The target is a DUF4219 domain-containing protein from Pentapetalae, possibly a single domain of it. Its site is a mostly helical surface with an adjoining loop, faced by an 80-residue, two-helix minibinder.

Target sequence: MSSLAKQISVPIFSGQNYDYWAIKMKIYFQSQKLWDIVEEGVTLPEDSSTSSSAEKGKLENKKAKDSEALYYIQTAVADHIFPRISVATSAKEAWSILQKEYQGSAKVRIIKLQTLRRDFENMKMKDSETIDECYTKVRELVNQLKAYEEDILEKRVVEKLLISVTEKYDPIVTTIEETKDITTLTVTELVGSLEAYEKRRSRREENSLENAFQSKLNMRSQNSNRKEEKF

Starting binder: GASEEEIEEFFKKFFKNLKQFLKNQYDYARDQIRFMRRQLGDDGAKEAIRQFLKQFLREFRRMLRIFLRYYQEQFEKLLQ

Computed backbone of the complex, before any changes:
Amino acid sequence: MSSLAKQISVPIFSGQNYDYWAIKMKIYFQSQKLWDIVEEGVTLPEDSSTSSSAEKGKLENKKAKDSEALYYIQTAVADHIFPRISVATSAKEAWSILQKEYQGSAKVRIIKLQTLRRDFENMKMKDSETIDECYTKVRELVNQLKAYEEDILEKRVVEKLLISVTEKYDPIVTTIEETKDITTLTVTELVGSLEAYEKRRSRREENSLENAFQSKLNMRSQNSNRKEEKF
Amino acid sequence: GASEEEIEEFFKKFFKNLKQFLKNQYDYARDQIRFMRRQLGDDGAKEAIRQFLKQFLREFRRMLRIFLRYYQEQFEKLLQ
């Protein structure tokens, strides 16, 4: 483009990442001494017949800056965004339309991301959960964070699982920490080990309950014989 | 379906908005040409103005096409 055509070094706004685009666009407007017009707009004097030549010249310069800023906003948006601002009467109006429509979605995204971060850090295995249920919760949080472009390192997921399981897993957790390199342990290996331990412990628990139940049945049979003698 | 009144309001809005869009484009082009003449003089600005108008008219055609497509789509929604 020739030396009189200004290149816009601002990304085209397509409806995503409004705050990023707005910061870049604002910096561009500041570099061109246009931000005041976008922020404050152009105020017409109440009675133009009393304006000096200097005041009239200043107003014309502001109107020209407004036209330029408005054009830059209109060319900095994707085709599907453009109609929303095509009718704006000023750069300030075009900016306000975009801000009203899209700033809330960016703010909602930031709040959602902060909520997901907090949920991940606060997540713990409940006493009533299986390892599979606990891991499903973690995986869902990691996937949601990834959808908001925050990658959680596998090492961090491994560490989170190790500190989040209930205390009945302490023997396997201690064994893993003593015998494995946590920095290279995969989530799949960890979950597999925890599930194997869970299944073994459940079998032991079932056998113990069965033995206690048989002991109570034997005691009750003896007690029933004595009670029949009493009537 | 749309009433006759709803269709009339649509076309009033469409032509009002088209006028404003055209005014915005006119104001920008006028001010840029004035700026170039002030900086380069009438003879010095001729090539700059030619290059500006070429780019401006290409962009204007694109914007107008998008504007018209948008109102065509809004009209189809009104009829449904």
């Amino acid at each position: 483009m020739s030396s009189l055509a200004k290149q816009i070094s601002v990304p085209i706004f397509s409806g995503q990442n409004y705050d990023y685009w707005a910061i870049k666009m604002k910096i561009y407007f500041q570099s061109q001494k246009l931000w005041d017009i976008v922020e404050e707009g152009v105020t017409l004097p109440e009675d133009s017949s009393t304006s000096s030549s200097a005041e009239k010249g200043k107003l014309e310069n502001k109107k020209a800056k407004d036209s330029e800023a408005l054009y830059y906003i209109q060319t900095a948006v994707a085709d599907h965004i453009f109609p929303r601002i095509s009718v704006a009467t000023s750069a300030k109006e075009a900016w306000s339309i975009l801000q009203k429509e899209y700033q809330g979605s960016a703010k909602v995204r930031i709040i959602k991301l902060q909520t997901l971060r907090r949920d991940f850090e606060n997540m713990k295995m409940k006493d009533s959960e299986t390892i599979d249920e606990c891991y499903t919760k973690v995986r869902e949080l990691v996937n949601q964070l990834k959808a908001y472009e925050e990658d959680i390192l596998e090492k961090r997921v491994v560490e989170k699982l190790l500190i989040s399981v209930t205390e009945k897993y302490d023997p396997i957790v201690t064994t893993i920490e003593e015998t494995k390199d946590i920095t290279t342990l995969t989530v799949t290996e960890l979950v597999g080990s925890l599930e194997a331990y869970e299944k073994r412990r459940s079998r032991r628990e079932e056998n113990s309950l069965e033995n206690a139940f048989q002991s109570k049945l034997n005691m009750r049979s003896q007690n029933s014989n004595r009670k029949e003698e009493k009537f | 379906g749309a009433s006759e009144e709803e269709i009339e309001e649509f076309f009033k809005k469409f032509f009002k908005n088209l006028k404003q869009f055209l005014k915005n484009q006119y104001d920008y082009a006028r001010d840029q040409i004035r700026f170039m003449r002030r900086q380069l003089g009438d003879d010095g600005a001729k090539e700059a103005i030619r290059q500006f108008l070429k780019q401006f008219l290409r962009e204007f055609r694109r914007m107008l096409r998008i504007f018209l497509r948008y109102y065509q789509e809004q009209f189809e929604k009104l009829l449904q």

All structures and outcomes here are computed, with no affinity measurements behind them. Each mutant is made from, and compared with, the incumbent: the best binder so far, initially the starting design.

Following Phe21Tyr and Glu59Leu, how does the binder compare with the incumbent?

Prediction: It binds worse. Binder Phe21, on helix 1, rests against target Phe82, while Glu59, on helix 2, grazes target Tyr71 and Thr75. The mutant cannot be placed reliably. An added hydroxyl may suit the nonpolar contact poorly, but either mutation could be responsible.

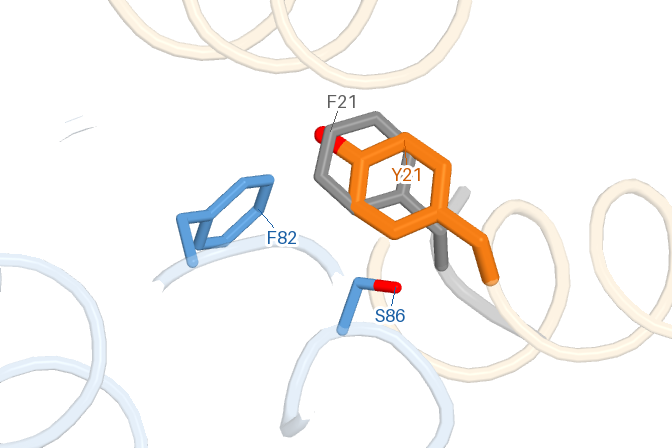
Phe21Tyr, with the old side chain in gray, the new one in orange, and target Phe82 and Ser86 in blue. The close-ups each come from a single predicted structure, whose polar contacts are dashed; the text counts only contacts that most of the models share.

What is the binding consequence of Phe21Lys with Leu40Phe?

Prediction: Greatly reduced binding. Lysine puts a charge where a ring met target Phe82, plausibly a costly exchange. Binder Leu40, also on helix 1, has no lasting target contact, but its replacement may contribute, and no dependable complex emerges.

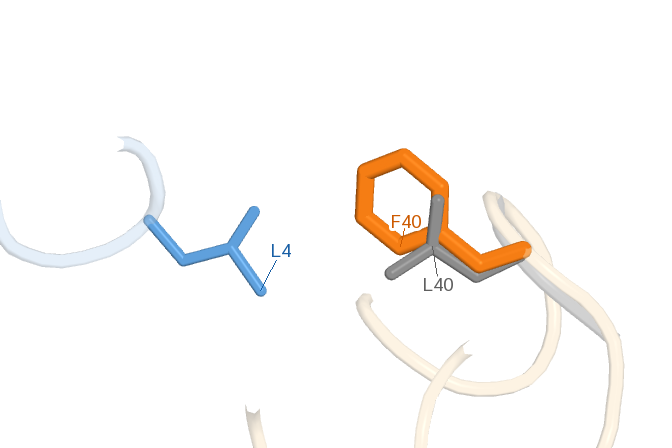
Leu40Phe with target Leu4, the mutant overlaid on the incumbent's pose.

True or false: would the Met63Phe, Ile66Phe mutant outperform the incumbent?

Prediction: False, it would underperform badly. On helix 2, Met63 nestles against target Tyr71, Thr75 and Phe82, and Ile66 against target Asp79, Phe82 and Pro83. The mutant's placement is uncertain. Both replacements remain hydrophobic, suggesting that rigid rings fit poorly at one or both positions.

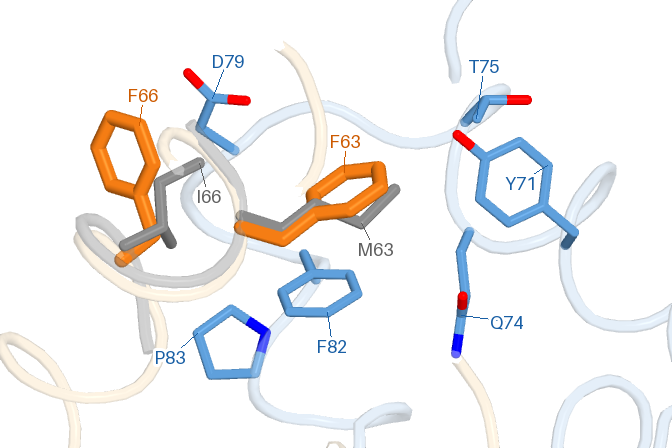
Met63Phe and Ile66Phe with target Tyr71, Gln74, Thr75, Asp79, Phe82 and Pro83.

If Phe21Thr and Tyr28Val are introduced, what happens to binding?

Prediction: Binding decreases sharply. Helix 1 gives up the rings that meet target Phe82 (from position 21) and target Glu68 and Tyr71 (from position 28), and no convincing arrangement results. Small, beta-branched replacements probably cover less surface and may weaken the helix.

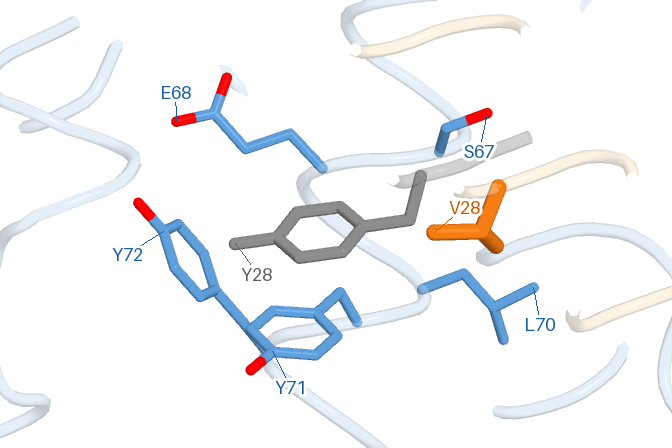
Tyr28Val with target Ser67, Glu68, Leu70, Tyr71 and Tyr72.

Does the Gln25Asn mutant bind less or more avidly than the incumbent?

Prediction: Less avidly. Gln25, on helix 1, hydrogen-bonds to target Gln74. Asparagine keeps the amide but is a methylene shorter, so it may fall short of that partner, though the mutant's position is too uncertain to tell.

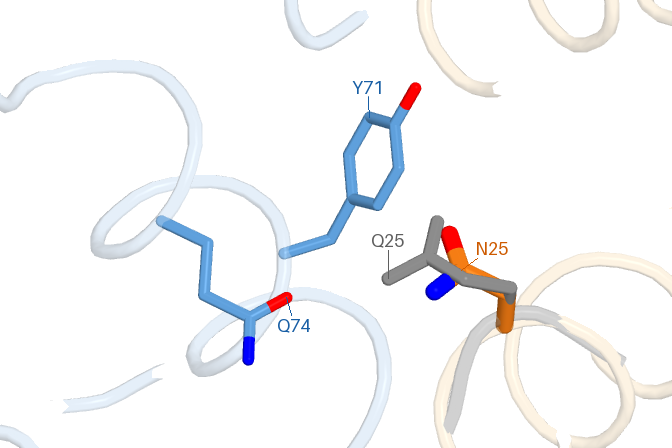
Gln25Asn with target Tyr71 and Gln74.

After Asp27Glu and Phe56Asp, how does binding compare with the incumbent's?

Prediction: It is worse. Binder Asp27 only brushes target Ser67, whereas Phe56, on helix 2, leans on target Tyr71. The new contacts are unresolved. Trading a ring for a carboxylate seems the harsher change, but the two effects cannot be separated.

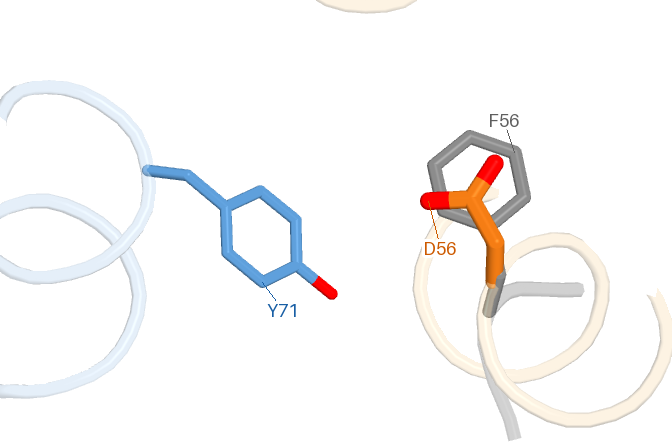
Phe56Asp with target Tyr71.

What do Tyr28Trp and Gln32Y­r together mean for binding?

Prediction: Greatly reduced binding. Binder Tyr28 lies against target Glu68 and Tyr71, and Gln32, a turn further along, skims that same glutamate. Larger side chains may crowd this patch, although there is no trustworthy pose to confirm it.

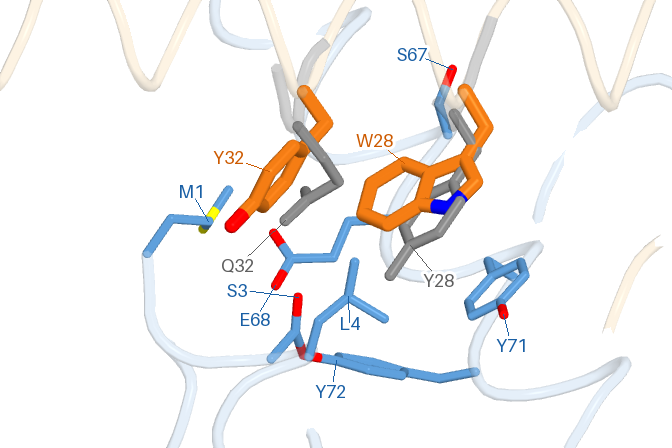
Tyr28Trp and Gln32Tyr with target residues including Ser67, Glu68, Tyr71 and Tyr72.

True or false: would the Phe35Asp, Gln74Glu mutant outperform the incumbent?

Prediction: True, it would, and it becomes the incumbent. Neither original residue holds a target contact. Asp35, on helix 1, now grazes target Ala64, while Glu74, on helix 2, remains unengaged. Binder Arg34 gains packing against target Glu60, with which binder Arg38 forms a salt bridge. The benefit may be indirect and cannot be assigned to either mutation.

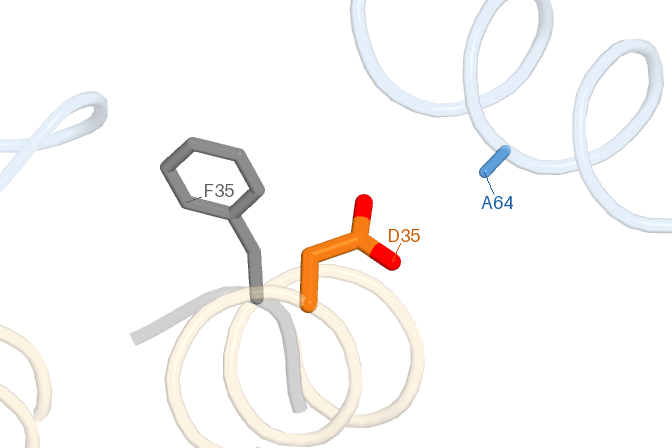
Phe35Asp with target Ala64.

Suppose Ile66Arg is introduced: what happens to binding?

Prediction: Binding decreases sharply. Binder Ile66 sits against target Asp79, Phe82 and Pro83. Arginine might seem a partner for the aspartate, yet the mutant finds no reliable placement. Together with the earlier phenylalanine mutant, this suggests a preference for compact, nonpolar packing.

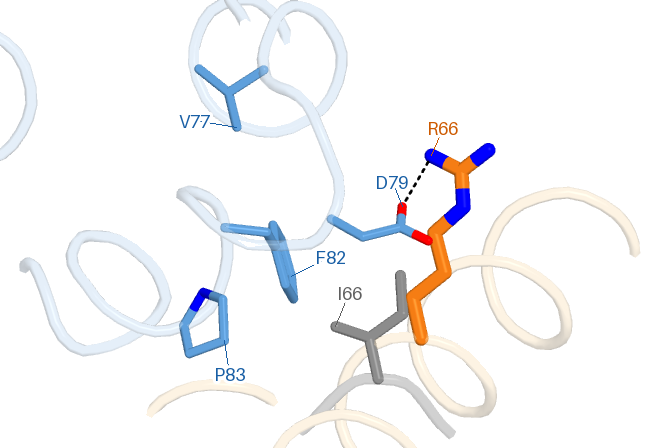
Ile66Arg with target Val77, Asp79, Phe82 and Pro83.

Does the Asn17Phe, Gln32Trp mutant bind less or more avidly than the incumbent?

Prediction: Far less avidly. On helix 1, Phe17 meets target Val87 as asparagine did, while position 32 swaps a glancing contact with target Glu68 for faint ones with target Ser2 and Ser3. Binder Gln20 leaves target Val87, and binder Asn24 and Asp31 lose hydrogen bonds to the target's Ser86 backbone and Ser67, respectively. The added bulk may unseat the helix.

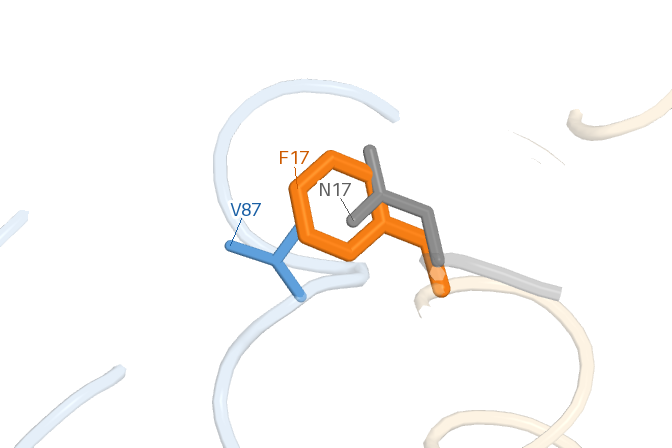
Asn17Phe with target Val87.

Following Arg38Asp and Phe75Leu, how does the binder compare with the incumbent?

Prediction: It binds comparably, so the incumbent stays. Target Glu60 loses its salt bridge with binder Arg38 and its packing with binder Arg34. Asp38 makes no lasting contact, nor does binder position 75 in either form. The lost interactions may be worth little, as is common for exposed charge pairs.

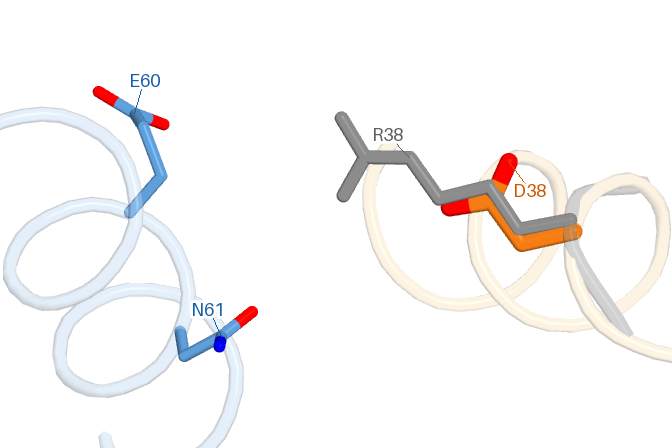
Arg38Asp with target Glu60 and Asn61.

What is the binding consequence of Gln51Gly?

Prediction: Essentially unaltered binding, and the mutation is not kept. Neither residue at this helix 2 position engages the target consistently. Binder Asn24 loses its hydrogen bond to the backbone of target Ser86, which suggests that bond is dispensable.

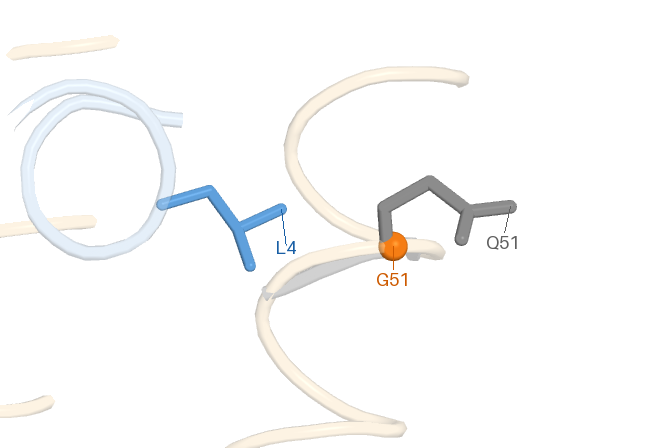
Gln51Gly with target Leu4.

True or false: would the Arg58Lys, Glu59Pro mutant outperform the incumbent?

Prediction: True, and both mutations are carried forward. On helix 2, position 58 remains unengaged, and Pro59 skims target Tyr71 and Thr75 as glutamate did. Binder Asn24 again loses its bond to target Ser86. These contacts do not explain the gain, and proline usually strains a helix.

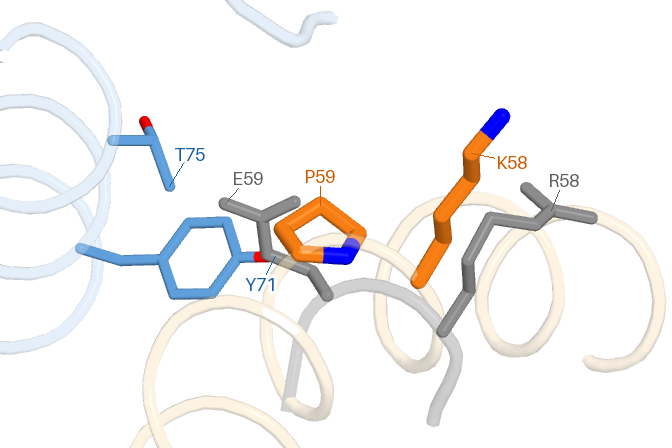
Glu59Pro and Arg58Lys with target Tyr71 and Thr75.

If Met63Glu and Phe67Gln are introduced, what happens to binding?

Prediction: Binding falls steeply. The incumbent's Met63 fits against target Tyr71, Gln74, Thr75 and Phe82, and its Phe67 against target Ser86. The mutant's pose is unresolved. Polar replacements probably spoil this hydrophobic face of helix 2, where burying a charge would be costly.

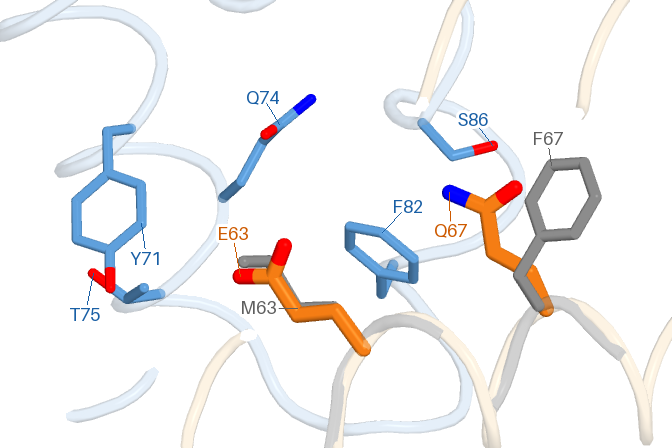
Met63Glu and Phe67Gln, overlaid on the incumbent's pose, with target Tyr71, Gln74, Thr75, Phe82 and Ser86.

Does the Asp31Tyr mutant bind less or more avidly than the incumbent?

Prediction: More avidly, making it the new incumbent. On helix 1, Asp31 touches target Ala64 and hydrogen-bonds to target Ser67. Tyr31 instead lies across target Lys63 and Ala64 and hydrogen-bonds to target Glu60. Binder Arg34 and Arg38 gain hydrogen bonds to target Asn61, and binder Asn24 regains the target's Ser86 backbone. In exchange, binder Tyr28 leaves target Ser67, and binder Arg34 gives up its packing and salt bridge with target Glu60. Tyrosine plausibly helps by combining a broad packing surface with a far-reaching polar tip.

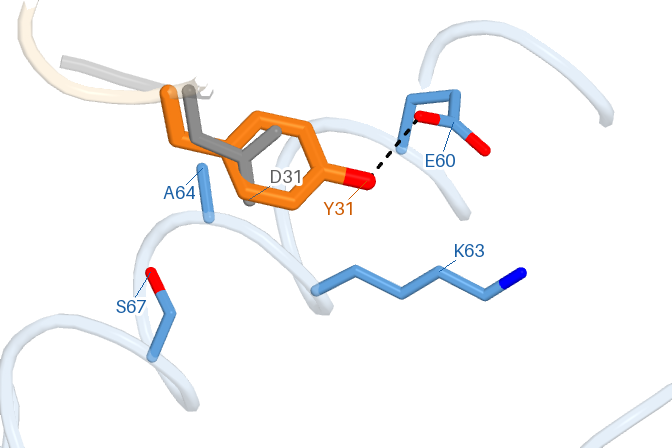
Asp31Tyr with target Glu60, Lys63, Ala64 and Ser67.

The best design overall carries Asp31Tyr, Phe35Asp, Arg58Lys, Glu59Pro and Gln74Glu. It is predicted to bind far better than the start, with a confidently modelled interface.

Final binder: GASEEEIEEFFKKFFKNLKQFLKNQYDYARYQIRDMRRQLGDDGAKEAIRQFLKQFLKPFRRMLRIFLRYYQEEFEKLLQ

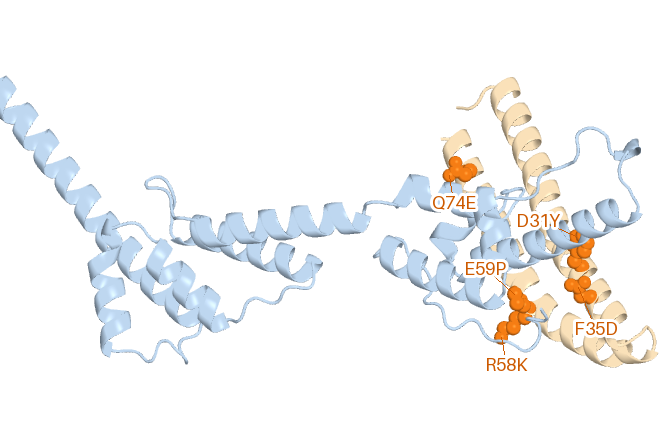
The final complex, with the target in pale blue, the binder in pale orange and side chains that differ from the start as orange spheres.

The predictions favor a hydrophobic cluster of binder Phe21, Met63 and Ile66 around target Phe82, flanked by binder Phe67 and Tyr70 on target Ser86 and Pro83. Along helix 1, they favor glutamine's reach at 25, a tyrosine-sized ring at 28 and tyrosine at 31. Binder Gln20 and Asn24 meet the target loop, and binder Arg62 pairs with target Asp79, though these, like Tyr70, are never varied.

The predictions disfavor charge or extra bulk in the cluster, a shorter amide at 25 and large aromatics at 32. Single mutations support the preferences at 25, 31 and 66; the others rest on paired mutations and are less certain.